Client: The target is a dTDP-4-keto-6-deoxy-D-glucose epimerase from the Microgenomates group, and the binder is a nanobody. What are the two sequences?

Consultant: Residues are numbered sequentially along each chain, not by an antibody scheme.
Target: MTMIMTQFYHPIPDLEIKNGIYKTKIDGLYFVSSQLHEDSRGFFAELCKIPSLNEILDKPFIIKQINHAHSQTYVVRGMHAESWRKLVAIVKGTAFCALVDIRPDSLTFKQVEIFNLGPQALYGCLFVPIGVANSIAVEKDEVEYLYFVDALYKDRNPKGDQAISLFDPDLQIPWPIEKEKMIISERDQKSVQLRDLYPEKF
Starting nanobody: QVQLVESGGGLVQPRGSLRLSCAASGFTSSIYIISWYRQAPGKEREMVSTIYYYTGITNYSDSVKGRFTISRDNAKNTVYLHMNSLKPEDTAVYYCNAFTGGGFPWGQGTQVTVSS

Modelled complex:
């Protein structure tokens, strides 16, 4: 039996829009590559040149808030589609990241893209448009996760926020952590299935 | 700056096996992913397999899944493509490619010919 969702995202030249910014199979979700410059002290990296990102966006991404999450081993966060655009990065450690298009009118509705992100994996940022649910899973060690957003928390429309079940049977995310070991918030345990949210699309 | 050198190509009978090697050198930046591509005469170059250089996560195209295996030897900075159950349609020049975050350096290629 072939696992449909076993492939991890990898950039290829044909996916490049410009300047190290790459398409994914989800419309409006972009990978922004970052090159590590190493020396005896460690490394330096330009995570994202915002003017370069804004050259490809219909509306400029203006950072209003910066959030930081520390996640211990076996933490799984997601799957969250919030009412702001996000630029996300794993700046320490390595994370399994599944992203899903939950926009019911999108040409890429229900598409899943899976990344292995971090300085020791695929390093860079994801630009996540509104209506794309993101997640992280920490299989090993610990993770430092930064995300830059284009609204203040208080200015979001809460009705635009959605949380989709980690175990949605239509998505079949191949989590690298046994369910029994996962550390999941109460809110993420109470999330809905995609077919319950948009039954007309199934 | 990253240099890739392929080796191990040759002439092989159908259902035979070969191991290709991609030796990486000249590291001034990290390598995130190593990939094997192939280009048969008159066809466009196609991806065969990828490996995340440090984490070891692999992907395969449907045409080679179950027959080819990509692996890395940590001590030698070398990525291998183990090709089994070879078919005439596997005849191609095989290229090694890296993604470094700043570019996609290519090797020069190695010819694999599966005779009928």
């Amino acid at each position: 039996m072939t696992m449909i969702m076993t492939q991890f995202y990898h950039p290829i030249p044909d996916l490049e829009i410009k300047n190290g910014i790459y398409k994914t199979k989800i419309d409006g979700l972009y990978f922004v590559s970052s090159q590590l410059h190493e020396d005896s002290r460690g490394f330096f990296a330009e995570l994202c040149k915002i003017p370069s990102l804004n050259e490809i966006l219909d509306k400029p991404f203006i950072i209003k808030q910066i959030n930081h999450a520390h996640s211990q081993t076996y933490v799984v966060r997601g799957m969250h589609a919030e009412s702001w655009r996000k630029l996300v990065a794993i700046v320490k450690g390595t994370a399994f990241c599944a992203l899903v298009d939950i926009r019911p009118d999108s040409l890429t509705f229900k598409q899943v893209e899976i990344f292995n992100l971090g300085p020791q994996a695929l390093y860079g940022c994801l630009f996540v448009p509104i209506g794309v649910a993101n997640s992280i899973a920490v299989e090993k060690d610990e993770v430092e996760y930064l995300y830059f957003v284009d609204a203040l928390y208080k200015d979001r429309n809460p009705k635009g926020d959605q949380a989709i079940s980690l175990f949605d049977p239509d998505l079949q995310i191949p989590w690298p952590i046994e369910k029994e070991k996962m550390i999941i918030s109460e809110r993420d345990q109470k999330s809905v299935q995609l077919r319950d949210l948009y039954p007309e699309k199934f | 700056q990253v240099q890739l050198v392929e080796s191990g190509g040759g002439l092989v009978q159908p259902r035979g096996s070969l191991r290709l090697s991609c030796a990486a050198s000249g590291f001034t930046s990290s390598i995130y992913i190593i990939s094997w591509y192939r280009q048969a005469p008159g066809k466009e170059r196609e991806m065969v397999s990828t490996i995340y250089y440090y984490t070891g996560i692999t992907n395969y195209s449907d045409s080679v899944k179950g027959r080819f295996t990509i692996s890395r030897d940590n001590a030698k900075n070398t990525v291998y493509l183990h090709m089994n159950s070879l078919k005439p349609e596997d005849t191609a020049v095989y290229y090694c490619n890296a993604f470094t975050g700043g570019g996609f350096p290519w090797g020069q290629g190695t010819q694999v010919t599966v005779s009928s």

Client: What does the site look like?

Consultant: It mixes greasy and polar surface. On the target, F8, P11, Y22, F31, F96 and L122 offer hydrophobic contact, while Q7, H10, Q35, E38, N116 and E139 offer polar or charged partners. All three nanobody CDRs take part. The structures are modelled, and every verdict on binding is likewise computed, from a structure prediction model's scoring of the interface, not measured. The starting design is the first reference.

Client: Take the mutant S30A/Y32F/T100N/G102F. In CDR1, S30 hydrogen-bonds to the target's E38 and packs on L36, while Y32 bonds to the backbone of S34 and packs on L122 and Y123. In CDR3, T100 and G102 only graze Q35. Any predicted binding penalty?

Consultant: Yes, a plain one, so the reference stays. A30 loses the bond to E38, and F32 keeps only its packing on Y123. F102 does gain contact with Q35 and H37. The likely reason is lost polarity, since alanine and phenylalanine side chains cannot hydrogen-bond, but the four mutations aren't separated.

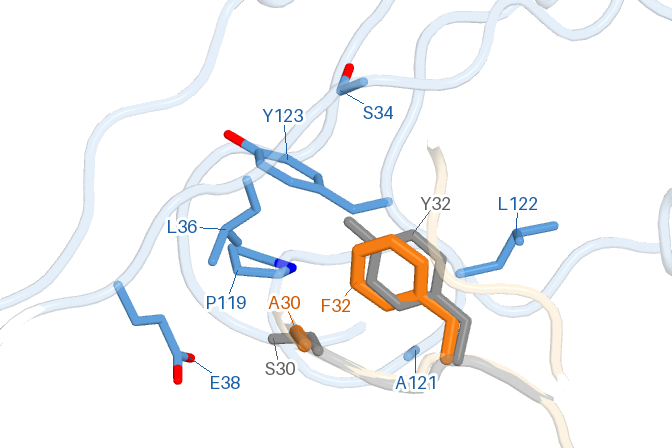
Close-up of Y32F and S30A near the target's S34, L36, E38, L122 and Y123, with old side chains gray, new ones orange and target residues blue. Dashes in these pictures mark polar contacts in a single prediction; only those that persist from model to model count as bonds in the text.

Client: Next, T50S/N59K, both in CDR2. T50 packs on the target's H10; N59 packs on Q7 and bonds to the backbone of F8. How does this mutant compare with the reference in predicted affinity?

Consultant: It falls far short, and the reference stands. The model can't place this mutant reliably, so there are no new contacts to interpret. Lysine's extra length and charge at 59 are one possible cause, but this pair can't show which mutation matters.

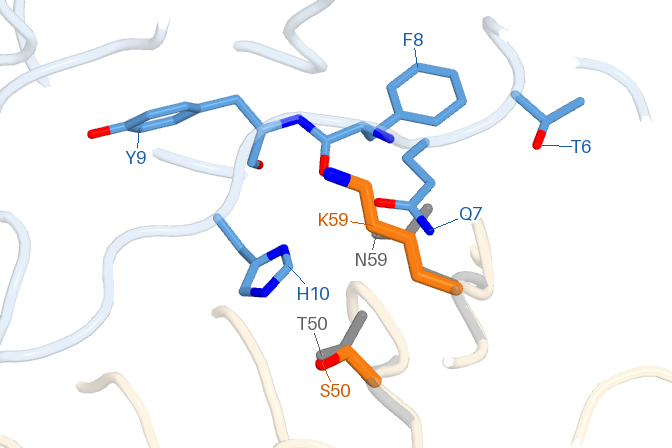
T50S and N59K laid onto the earlier design's pose, near the target's Q7, F8 and H10.

Client: Now Y32Q alone, replacing the tyrosine that bonds to the backbone of S34 and packs on L122 and Y123. Does the mutant lose affinity?

Consultant: No, it is predicted to gain, and Y32Q enters the reference. Q32 bonds to the backbone of both S34 and Y123, giving up the aromatic packing. S29 and S30 lose contacts with Q35 and L36, yet the prediction still improves. A polar amide probably suits this exposed backbone better than a ring does.

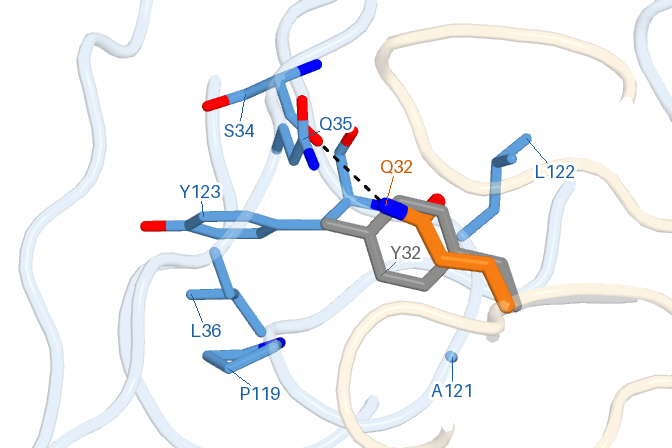
Close-up of Y32Q beside the target's S34, L122 and Y123.

Client: What about Y54Q/N59K/G101R/G102T? Y54 packs on the target's Q120. N59 now packs on Q7 and F8 and bonds to H10 and the backbone of F8. G101 uses its own backbone to bond S33, and G102 sits at the edge of Q35. Is there a penalty?

Consultant: A large one, by the model's estimate, so nothing is carried forward. Again no trustworthy placement comes out, and the contacts can't say which of the four mutations is to blame.

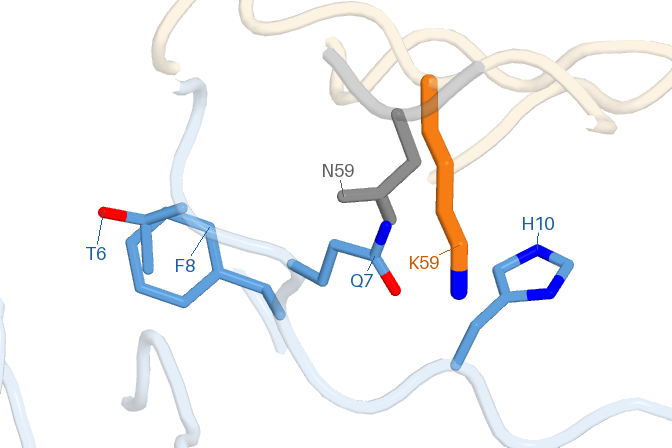
Close-up of N59K near the target's Q7, F8 and H10.

Client: Then G101L by itself, at the CDR3 glycine whose backbone bonds to S33. How does it measure up to the reference?

Consultant: It is expected to be far weaker, and the reference keeps its glycine. L101 packs on the target's L36, but the backbone bond to S33 disappears, along with Q32's bond to the backbone of S34 and Y54's packing on Q120. Leucine's bulk probably disrupts the close backbone contact that glycine allows.

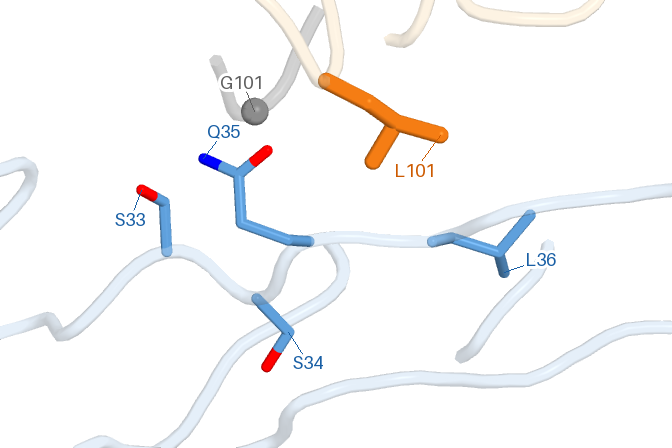
Close-up of G101L near the target's S33, S34, Q35 and L36.

Client: Consider T50S/T58A in CDR2. T50 packs on H10, and T58 just grazes T6. Does the mutant lose affinity?

Consultant: No, predicted affinity is about the same, so the reference is unchanged. S50 hydrogen-bonds to H10 in place of the threonine's packing, and the framework residue M47 now packs on H10 too. A58 makes no steady contact. Serine keeps the hydroxyl in a smaller side chain, which may be why the swap is tolerated.

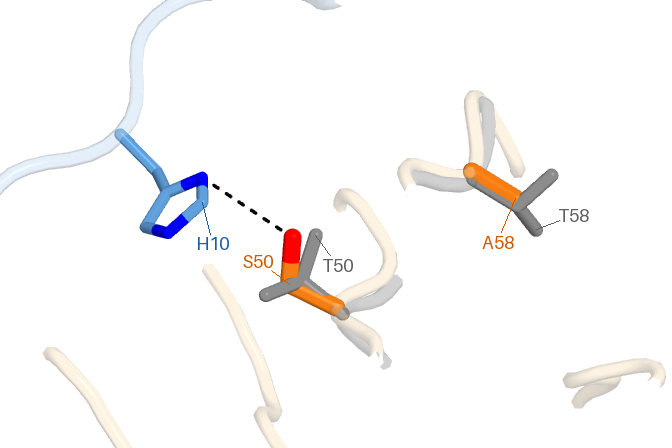
Close-up of T50S and T58A, with the target's H10.

Client: And T100V/F104L, both in CDR3? T100 hardly meets Q35, whereas F104 packs on the target's P11, I12, P13 and Y22. Any cost to binding?

Consultant: Yes, a heavy one in the predictions, and the reference holds. No dependable pose is available. F104 has much more contact to lose than T100, so leucine's lack of an aromatic ring is the likelier problem, though the pair leaves that open.

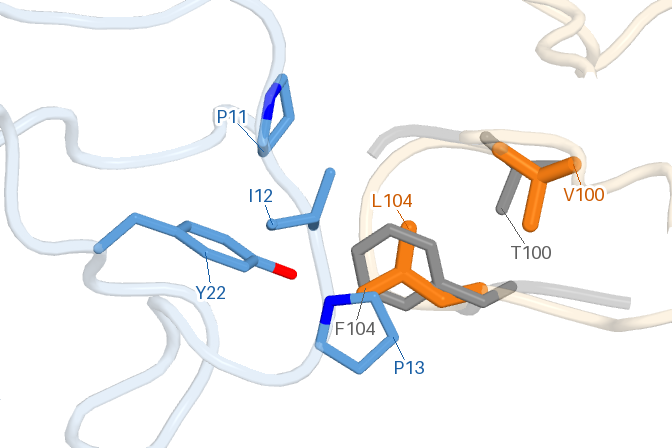
Close-up of F104L and T100V near the target's P11, I12, P13 and Y22.

Client: Next is I33V/T50S/I57M/T58A. I33 and T50 pack on H10, I57 packs on F8 and N116, and T58 grazes T6. Where does this mutant stand against the reference?

Consultant: It is predicted to do better, and all four mutations join the reference. V33 and M57 keep the old contacts, while S50 both bonds to and packs on H10. M47 packs on H10 as well, and Q32 adds packing on Y123. T50S/T58A alone looks neutral, so the gain probably needs I33V, I57M or both; the contacts don't say which.

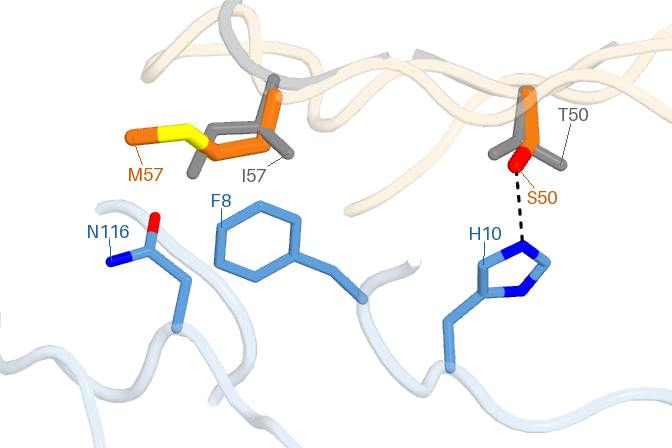
Close-up of I57M and T50S near the target's F8, H10 and N116.

Client: Now S29P/Y52V/G102N/F104L. S29 skirts E38 and G102 skirts Q35. Y52 packs on F8, N116, A121 and L122 and bonds to the backbone of Y9, while F104 packs on P11, I12, P13 and Y22. Is affinity lost?

Consultant: Yes, a great deal of it by prediction, so the reference remains. The mutant has no reliable pose. Y52V and F104L both remove large aromatic side chains from well-packed spots, a plausible cause, but the four mutations can't be told apart.

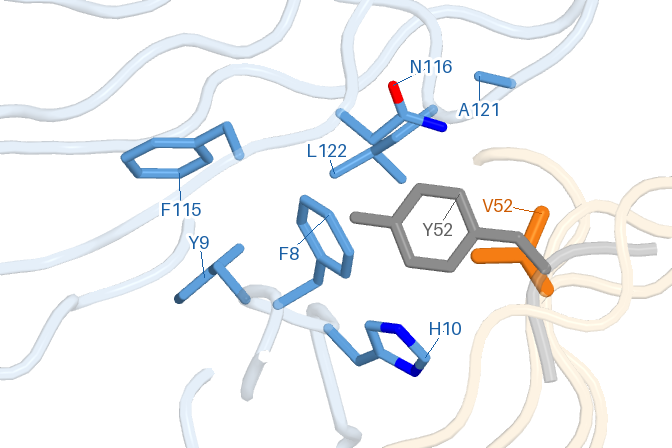
Close-up of Y52V near the target's F8, Y9, N116, A121 and L122.

Client: How about S35G/F104W? S35 barely meets H10, and F104 has the same four partners as before. Any penalty from the pair?

Consultant: Yes, a plain one is predicted, and F104 stays. W104 keeps all four packing partners and even adds a hydrogen bond to Y22. Elsewhere, M47 loses H10 and N59 loses its packing on F8, while Y52 and N59 gain H10. The contacts don't clearly explain the drop.

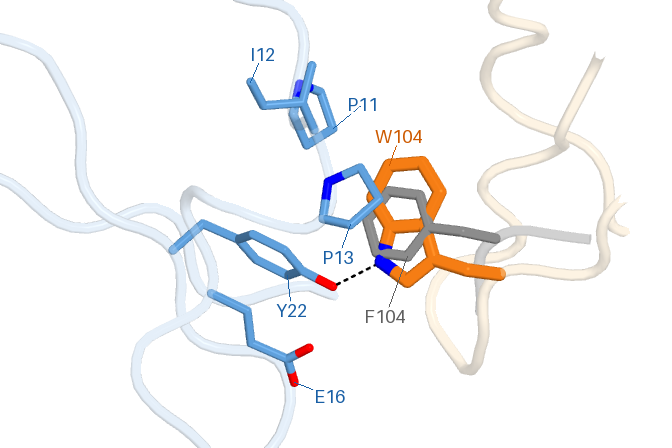
Close-up of F104W near the target's P11, I12, P13 and Y22.

Client: Take N59K on its own, then. N59 packs on Q7 and F8 and bonds to the backbone of F8. How does it compare in predicted affinity?

Consultant: Far below the reference, which keeps N59. K59 packs on H10 but loses everything N59 had with Q7 and F8. With nothing else mutated, the loss belongs to this change. Lysine's long, charged side chain seems a poor substitute for asparagine's compact amide.

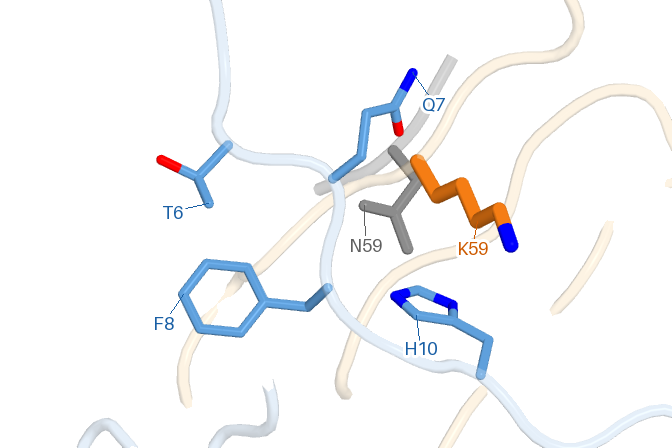
Close-up of N59K near the target's Q7, F8 and H10.

Client: What of S29R/V33P in CDR1? S29 only brushes E38, and V33 packs on H10. Does this mutant lose affinity?

Consultant: Yes, a large loss is predicted, and neither mutation is kept. R29 does pack on the oppositely charged E38, and P33 still packs on H10. But Q32 trades its bonds to the backbone of S34 and Y123 for one to the backbone of Q120. Proline's rigidity may disturb the loop, though S29R isn't ruled out.

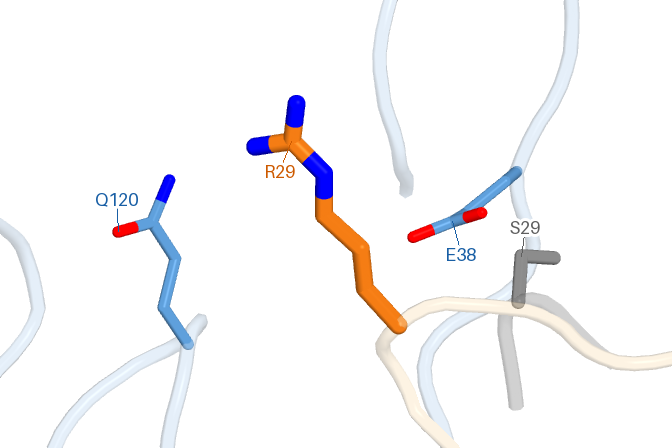
Close-up of S29R near the target's E38 and Q120.

Client: Then Q32Y/F104Q. Q32 bonds to the backbone of S34 and Y123 and packs on Y123; F104 packs on P11, I12, P13 and Y22. Is there a binding penalty?

Consultant: A large one, according to the model, so the reference is unchanged. Y32 keeps only packing on Y123. Q104 bonds to Y22 and the backbone of P11 but packs only on P13, and G101 loses its bond to S33. Swapping an aromatic ring for a polar chain in a greasy pocket is a likely contributor, though Q32Y may add to the loss.

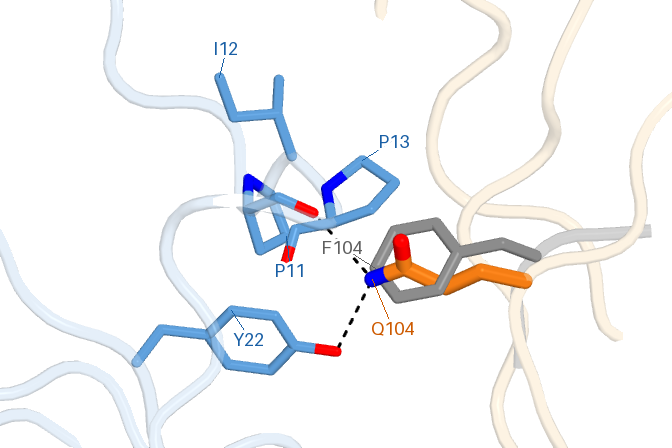
Close-up of F104Q near the target's P11, I12, P13 and Y22.

Client: And Y52L/T55S/G101Q/G102Y? Y52 packs on F8, N116, A121 and L122 and bonds to the backbone of Y9. T55 bonds to N116 and packs on A121, G101's backbone bonds to S33, and G102 is near Q35. How does it rank?

Consultant: Far behind the reference in predicted affinity, so none of it carries over. L52 still packs on N116, A121 and L122 but loses F8 and the bond to Y9, as leucine has no hydroxyl. S55 loses its bond to N116, and Q101 bonds to the backbone of L36 instead of S33. The blame can't be divided.

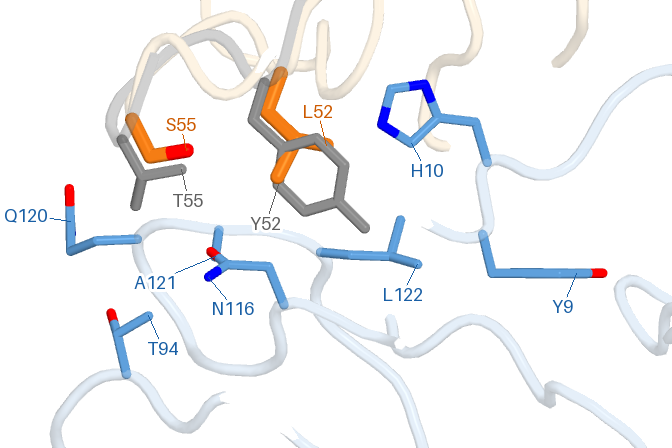
Close-up of Y52L and T55S near the target's Y9, H10, N116, A121 and L122.

Client: Now Q32E alone, at the residue bonding to the backbone of S34 and Y123. Does it cost affinity?

Consultant: No, affinity is predicted to hold at about the same level, and the reference keeps Q32. E32 retains the bond to the backbone of Y123 but not the one to S34. Y52 gains a bond to the backbone of N116 and loses F8, while M57 reaches F96. These small gains and losses may simply balance.

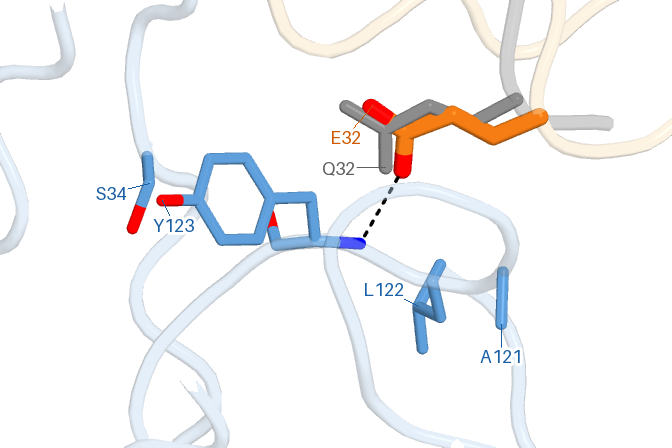
Close-up of Q32E near the target's S34, L122 and Y123.

Client: Consider M57Y/G102R. M57 packs on F8 and N116, and G102 scarcely touches Q35. Any penalty here?

Consultant: None; a gain is predicted, and both mutations join the reference. Y57 packs on F8, F96 and N116 and bonds to E139. R102 bonds to Q35 and the backbone of L36. Tyrosine's ring and hydroxyl suit a spot that is both greasy and polar, and arginine adds polar reach, but the two aren't tested apart.

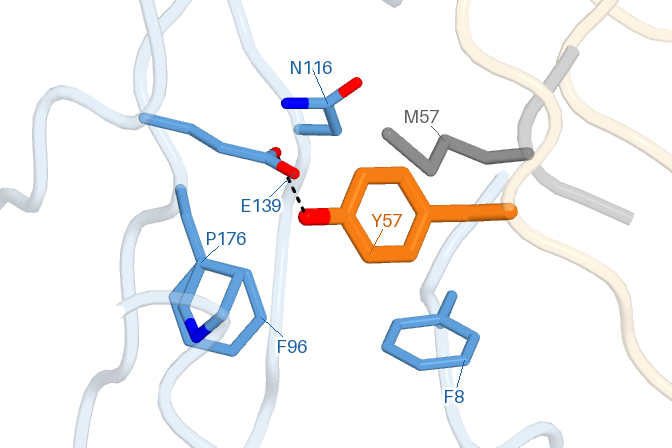
Close-up of M57Y near the target's F8, F96, N116 and E139.

Client: Which design is best overall?

Consultant: This last reference, which carries Y32Q, I33V, T50S, I57Y, T58A and G102R, and is predicted to be far better than the start.
Best design: QVQLVESGGGLVQPRGSLRLSCAASGFTSSIQVISWYRQAPGKEREMVSSIYYYTGYANYSDSVKGRFTISRDNAKNTVYLHMNSLKPEDTAVYYCNAFTGRGFPWGQGTQVTVSS

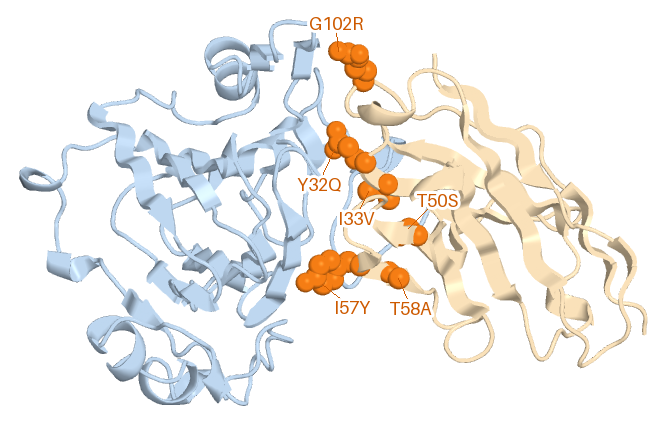
The whole final complex, target pale blue and nanobody pale orange, with side chains that differ from the start as orange spheres.

Client: So what does this target want from a binder?

Consultant: The predictions favor a compact amide at 59, against Q7 and F8; lysine there does badly every time, including alone. They favor glycine at 101, where the backbone meets S33 and leucine alone is costly. Position 104 favors phenylalanine against P11, I12, P13 and Y22: leucine, glutamine and tryptophan all come out worse, though always with other mutations. Tyrosine at 52 looks valuable for the same kind of packing plus a hydrogen bond, with the same caveat. At 32, glutamine beats tyrosine and glutamate matches it, so a polar chain that reaches the backbone of Y123 is the safer choice. Serine at 50 serves H10 at least as well as threonine. Tyrosine at 57 and arginine at 102 look promising as a pair. Avoid bulk at 101, lysine at 59 and the loss of aromatic rings at 52 and 104, and don't assume that one new contact makes up for a lost network.